Editing a nanobody against a Bacteroidota carrier domain

The surface this nanobody covers is mostly helical, with a stretch of exposed hydrophobic side chains bordered by acidic residues and loops. It belongs to a carrier domain-containing protein from a Bacteroidota bacterium. Every structure here is computed, and every effect on binding is a model's judgment of the interface rather than a measurement.

The target sequence: MKAVDPVEFINHIRELLELEDSVEINLDSKHSDIEEWDSLVVLSFMAMVKEEYGVEIGGEDVRKATTLRHFYELISHKPLVNIEKK

The starting nanobody: QVQLQESGGGLVQAGGSLRLSCAASGSNLRLYAFGWYRQAPGKEREFVAGINFLGSTLYADSVKGRFTISRDNDTVYLQMNSLKPEDTAVYYCAAGLHEYPSSEKRFTYWGQGTQVTVSS

Computed backbone of the complex, before any changes:
């Protein structure tokens, strides 16, 4: 199990979604309460996870997760993958 | 700005295969996510498949296991296998800027569409 900093993880999500400072999120937040997870947002989230944490998550993983804690735990247990650079 | 042109549509019998192509032109295309949508007459446009700039893919449940999205530089492909009459639709290529740490929340560029007709 990899050590993933939960504060850093939350901050990456805030950056990805461009959340205003007044929006509070934590690991117990539901992603459906924060942002509508349309196809592009899901694709962007998958890219952030791959770049920052080196793991591949798929659409099934996104659909199964209900809270940010689910994603955090999933990332902590998934094997690292190679990241193709542009 | 980004321009998209689909090709490869046509008439095919159920159980057959078809490969759609989407030629993209514009600047910084490597920063874009691409998707395929489809729309049958009188129905709402629906998501089919998408691919981000790192190659991660996403599929609608109705096509999972039968369709494969891929990209090669400025061209996006949709390989459609085991086609069914319900796959009949106009297929649209779409692009949206994905730029970590922030990205567009919706696809903003769309092609003109290519007709896919699957006969029984």
């Amino acid at each position: 199990m990899k050590a993933v900093d939960p504060v850093e993880f939350i901050n990456h999500i805030r950056e990805l979604l461009e959340l205003e400072d007044s929006v509070e999120i934590n690991l117990d937040s539901k992603h459906s309460d924060i942002e509508e997870w349309d196809s592009l947002v899901v694709l962007s989230f998958m890219a952030m996870v791959k770049e920052e944490y080196g793991v591949e998550i798929g659409g099934e993983d996104v659909r199964k997760a209900t809270t940010l804690r689910h994603f955090y735990e999933l990332i902590s247990h998934k094997p690292l993958v190679n990241i193709e650079k542009k | 700005q980004v321009q998209l042109q689909e090709s490869g549509g046509g008439l095919v019998q159920a159980g057959g295969s078809l490969r759609l192509s989407c030629a993209a032109s514009g600047s910084n295309l490597r920063l874009y996510a691409f998707g395929w949508y489809r729309q049958a007459p009188g129905k709402e446009r629906e998501f089919v498949a998408g691919i981000n700039f790192l190659g991660s893919t996403l599929y609608a449940d109705s096509v999972k296991g039968r369709f494969t999205i891929s990209r090669d530089n400025d061209t996006v492909y949709l390989q459609m296998n085991s086609l069914k009459p319900e796959d009949t639709a106009v297929y649209y290529c779409a692009a949206g800027l994905h730029e970590y740490p922030s990205s567009e929340k919706r696809f903003t560029y769309w092609g003109q569409g290519t007709q896919v007709t699957v006969s029984s």

Residues are numbered sequentially along each chain, not by an antibody scheme. Each design edits the reference, meaning the best binder so far, and edited residues always belong to the binder.

What happens with R30->Y + R106->V? In CDR1, R30 only grazes the target's K86, while R106 in CDR3 forms salt bridges with the target's E36 and D38. The pair is computed to be strongly unfavorable, and no reliable pose emerges. Removing a positive charge from an acidic patch is a plausible cause, though the two edits cannot be separated.

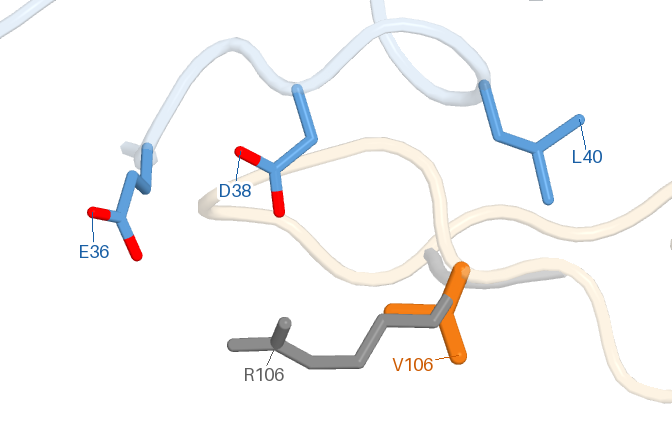
R106->V overlaid on the earlier pose near E36, D38 and L40, with the old side chain in gray, the new one in orange and target residues in blue. Here and below, any dashes link polar atoms that lie close in one sampled model; only those that persist from model to model count as bonds in the text.

How does A33->V fare? This CDR1 alanine lies just within reach of the target's L40 and L43. The design ranks higher and becomes the reference. Valine packs against both leucines, probably filling space that a single methyl group leaves open. Elsewhere, the binder's Y37 meets the target's L40, the backbone of R106 gains a hydrogen bond to the target's E18, and K105 loses its salt bridge to the target's E35.

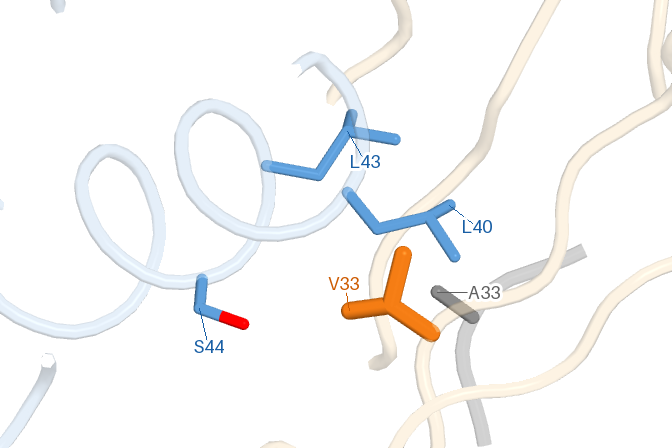
A33->V with the target's L40, L43 and S44.

What about L54->Y in CDR2? The leucine rests on the target's A47, K50 and E51. Tyrosine is superior by the score and is carried forward. It keeps those contacts and extends to the target's I83 and E84. A broad ring with a polar tip seems well suited to a spot that mixes nonpolar surface with charged groups.

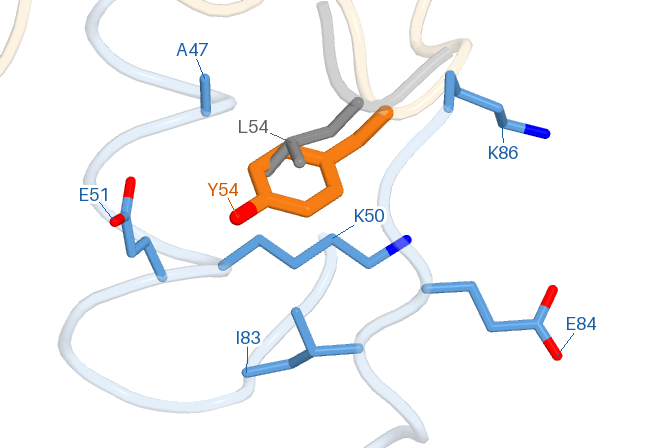
L54->Y with the target's A47, K50, E51, I83, E84 and K86.

Two positions along, what does S56->Y do? The serine brushes the target's L43, M46 and E56. This design ranks far lower, and the model cannot place it with confidence. There are no contacts to interpret, but the ring may be too large for the site.

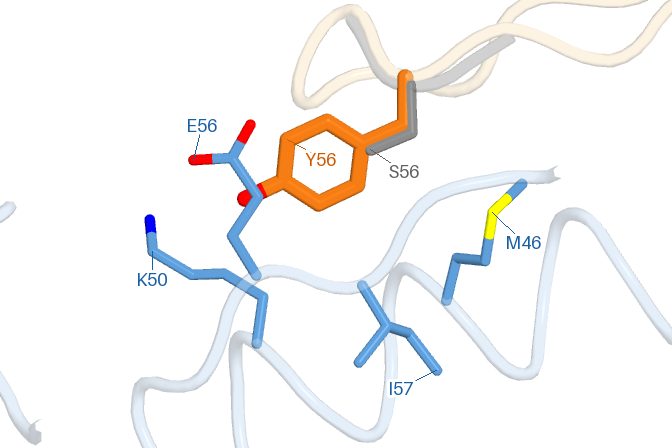
S56->Y with the target's M46, K50, E56 and I57.

How does CDR3 respond to G96->W? The glycine makes only marginal contact with the target's L40. The edit is computed to be unfavorable. Tryptophan does lie against the target's L40, V41 and S44, but the binder's V33 loses L40 and its Y54 loses E84. The rigid double ring may win its contacts by displacing others.

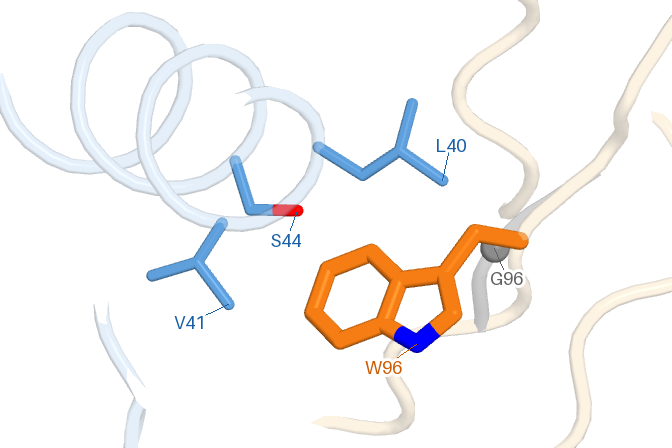
G96->W with the target's L40, V41 and S44.

What comes of Y100->F + R106->I? In CDR3, Y100 hydrogen-bonds to the target's H12 and nestles among its E15, L16, M48 and E52, while R106 has its backbone bond to the target's E18. The result is inferior by the score. Phenylalanine touches the target's L16, S44 and M48 but has no hydroxyl for H12, and isoleucine only skims L16 and E18. Either lost hydrogen bond could contribute.

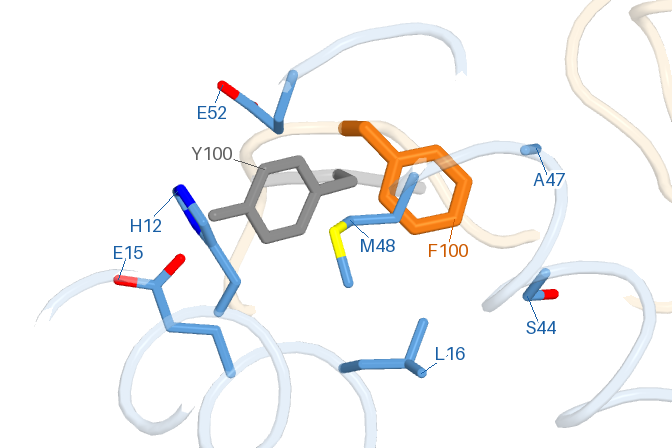
Y100->F with the target's H12, E15, L16, S44, A47, M48 and E52.

Does G55->S make a difference? This CDR2 glycine sits at the fringe, close to the target's K86. The score is essentially unchanged, so the reference stays. Serine makes the same faint contact and apparently adds nothing useful.

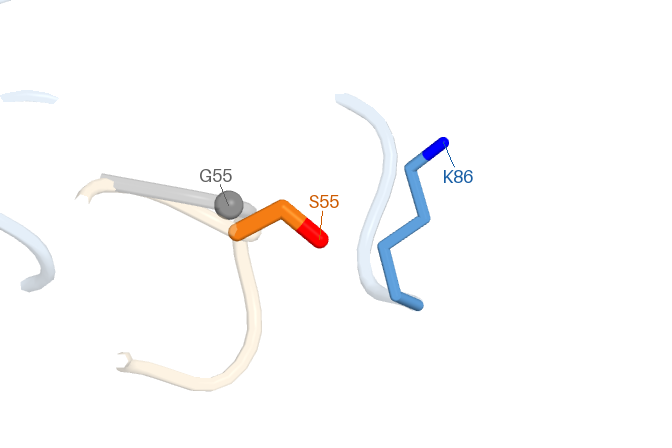
G55->S with the target's K86.

Where does H98->P + Y100->R lead? H98 in CDR3 packs against the target's S44 and hydrogen-bonds to it, and Y100 occupies the site between the target's H12 and M48. The design falls far down the ranking. Proline still touches S44 but makes no hydrogen bond, and arginine contacts the target's E18 instead of the tyrosine's partners. Vacating that site and constraining the loop backbone are both possible costs.

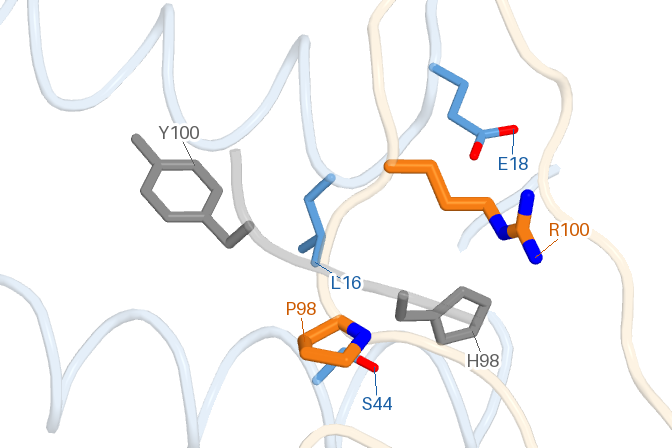
H98->P + Y100->R with the target's L16, E18 and S44, the old binder overlaid on the new pose.

What is the effect of N52->H? This CDR2 asparagine hydrogen-bonds to the backbone of the target's L43 and sits against L43 and A47. The swap is computed to be highly unfavorable and yields no trustworthy pose. A backbone partner offers little freedom of position, so a bulkier ring may be unable to reproduce the amide's geometry.

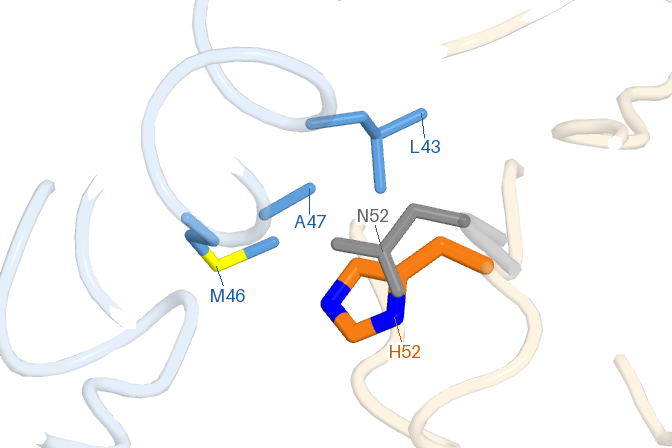
N52->H with the target's L43, M46 and A47.

And R106->W on its own? In the reference, the arginine's link to the target is its backbone hydrogen bond with E18. The design ranks lower. Tryptophan settles against the target's L40, V41 and S44, and the E18 bond disappears. Hydrophobic packing seems a poor trade for a residue that suits the acidic rim.

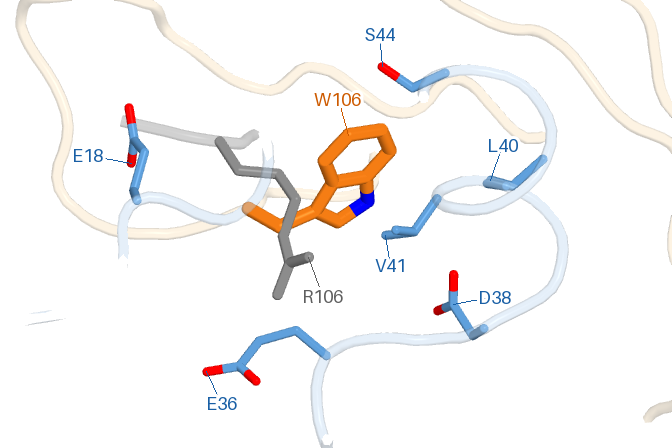
R106->W with the target's E18, E36, D38, L40, V41 and S44.

How does G96->M + T108->D compare? Both CDR3 residues have only a glancing contact with the target's L40. The pair is computed to be favorable and becomes the new reference. Methionine packs on the target's L40 and V41, while the aspartate stays peripheral. The binder's H98 gains hydrogen bonds to the target's S44 backbone and E51, and R106 forms a salt bridge with the target's D38, although F53 leaves the target's A47. A flexible methionine may fit where tryptophan crowds its neighbors, but neither edit is tested alone, so the credit belongs to the pair.

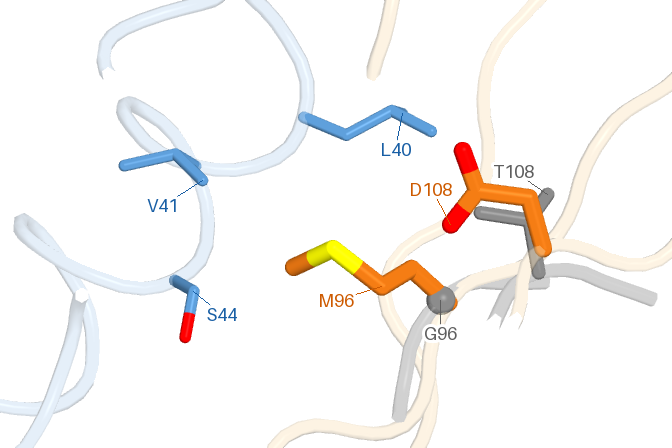
G96->M + T108->D with the target's L40, V41 and S44.

What does F34->L change? This CDR1 phenylalanine hardly reaches the target's L40 and L43. The score puts the design below the reference. Leucine has no consistent target contact, and the binder's M96 loses V41 while its H98 loses packing and a backbone bond at S44. The effect is probably indirect, with the phenylalanine supporting the loops from within the nanobody.

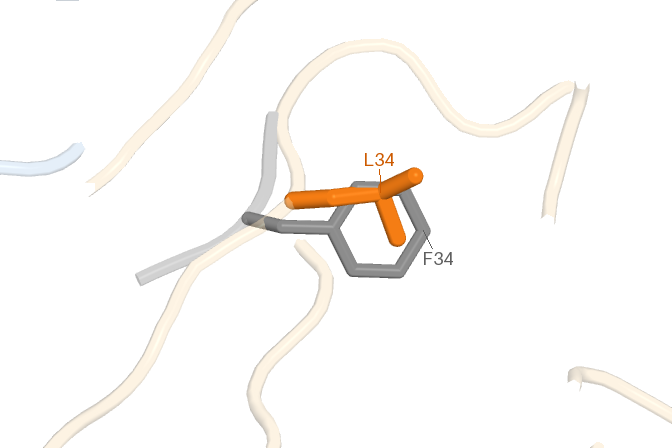
F34->L, with no target residue near enough to be drawn.

Back in CDR2, what about S56->D? The serine still lightly touches the target's L43, M46 and E56. The two designs rank about level, and serine stays. Aspartate packs on the target's M46 and forms a salt bridge with K50, but it also sits near the negative charge of E56. Attraction and repulsion may roughly cancel.

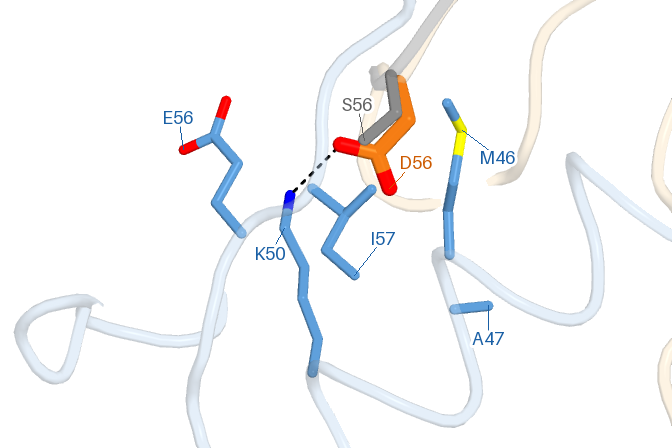
S56->D with the target's M46, A47, K50, E56 and I57.

How does the same loop take S56->V + T57->I? Beside the serine's light contacts, T57 grazes the target's L43, M46 and G59. The combination is inferior by the score. Valine packs against the target's M46 and E56, and isoleucine retains only a faint touch on G59. The binder's L58 loses S39, its V33 loses S44, and its D108 comes near the target's like-charged D38. The more hydrophobic pair may nudge the binder out of position.

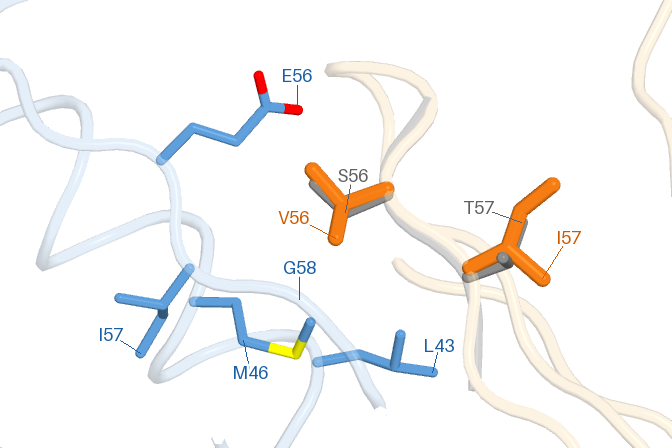
S56->V + T57->I with the target's L43, M46, E56, I57 and G58.

What happens on reverting with V33->A? The valine now packs on the target's L40, L43 and S44. The reversal is computed to be very unfavorable. Alanine holds only L43, and CDR3 contacts go too: H98 with the target's S44 backbone, Y100 with its E15, and S102 with its E18. This suggests that the valine helps seat the wider interface.

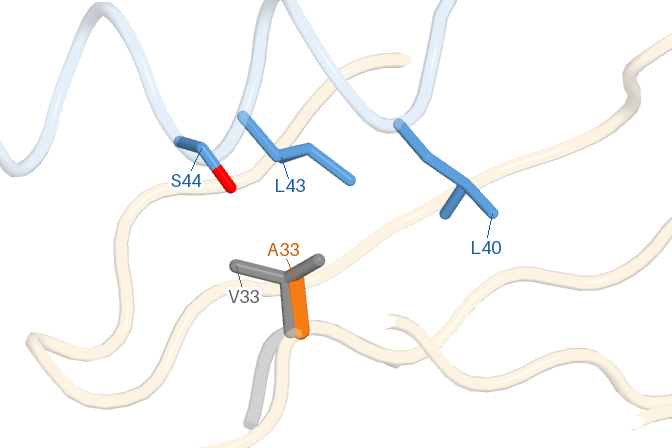
V33->A with the target's L40, L43 and S44.

Does K105->R matter? The CDR3 lysine is in loose contact with the target's E18. The computed effect is neutral, and the edit is not kept. Arginine makes a salt bridge with the target's E20, but an exposed ion pair at the rim may be worth little in competition with water.

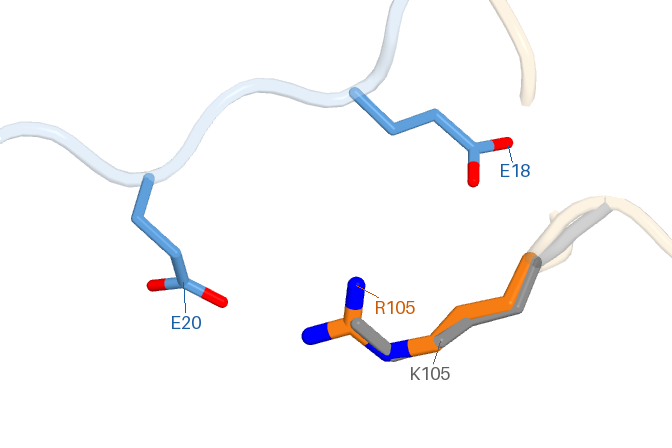
K105->R with the target's E18 and E20.

What results from S56->Y + L58->S? S56 has its usual marginal contacts, while L58 in CDR2 covers the target's S39, V42 and L43. The design is far inferior by the score. Tyrosine lies on the target's M46 and G58, and the new serine keeps only S39. The binder's V33, M96 and H98 each lose a contact as well. Tyrosine at 56 already fares badly alone, so the cost of shortening the leucine is uncertain.

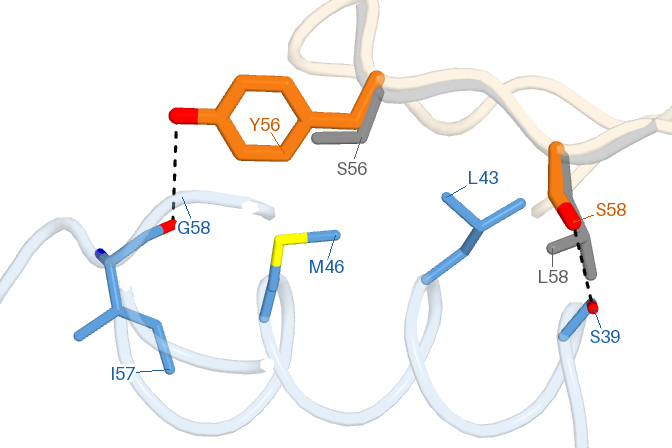
S56->Y + L58->S with the target's S39, L43, M46, I57 and G58, the old binder overlaid on the new pose.

How does the charge reversal E104->R play out? This CDR3 glutamate only brushes the target's E18. The ranking hardly moves, and the reference stands. The neighboring S102 gains packing on E18, but arginine remains as peripheral as glutamate, probably too distant for its charge to count.

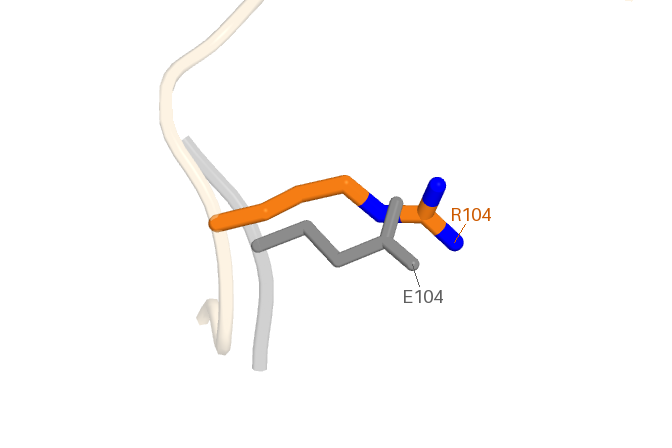
E104->R, with no target residue near enough to be drawn.

What about G50->N + T57->L in CDR2? G50 has slight contact with the target's L43, as T57 does with L43, M46 and G59. The design ranks much lower and has no dependable pose. There may be no room for a side chain at 50, though the leucine could also be responsible.

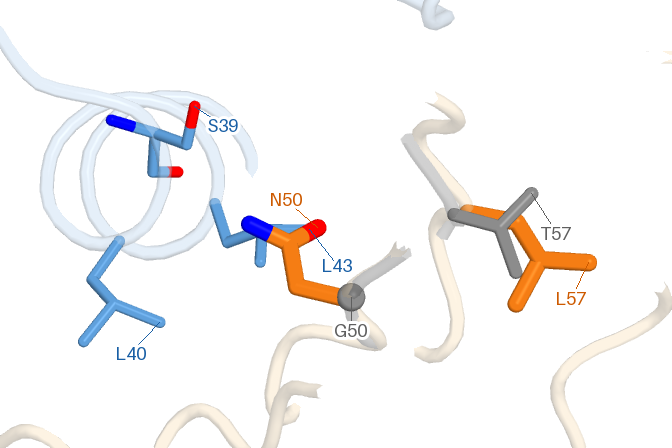
G50->N + T57->L overlaid on the earlier pose, with the target's S39, L40 and L43.

The best design overall carries A33->V + L54->Y + G96->M + T108->D. It ranks far above the starting nanobody, and its interface is predicted with confidence.

Its sequence: QVQLQESGGGLVQAGGSLRLSCAASGSNLRLYVFGWYRQAPGKEREFVAGINFYGSTLYADSVKGRFTISRDNDTVYLQMNSLKPEDTAVYYCAAMLHEYPSSEKRFDYWGQGTQVTVSS

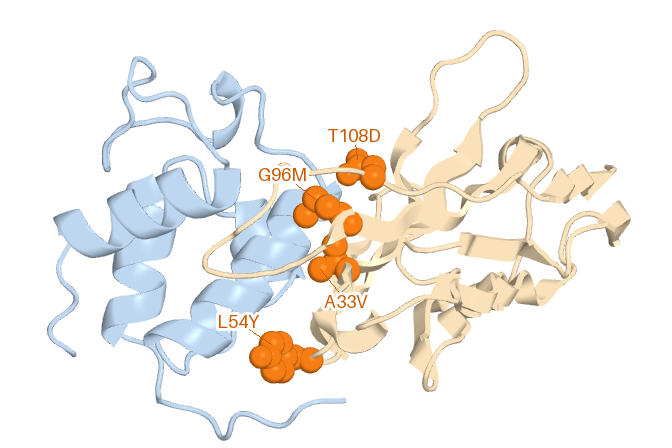
The final complex, with the target in pale blue, the binder in pale orange and side chains that differ from the start as orange spheres.

On this target, the predictions favor moderately sized hydrophobic side chains over the exposed helix. Valine at binder position 33, against the target's L40 and L43, has the clearest support. Methionine at 96, introduced together with D108, covers L40 and V41, and leucine at 58 covers S39, V42 and L43. Tyrosine suits position 54, where it ends up packing on the target's A47, K50, E51 and K85 and hydrogen-bonding to E51.

Around that core, the predictions favor keeping the binder's polar anchors: N52 on the target's L43 backbone, H98 on S44 and E51, Y100 on H12, and R106 between E18 and D38. The evidence for H98 and Y100 comes only from paired edits. Position 56 is best left small and polar, and F34 is worth keeping despite its scant contact.

The predictions argue against large rings at binder positions 56, 96 and 106, histidine at 52, and the tested pairs that enlarge T57 along with a neighbor. Edits at the rim, at 55, 104 and 105, bring no computed gain. New contacts at an edited residue are not enough, since several lower-ranked designs make them while losing others across the interface.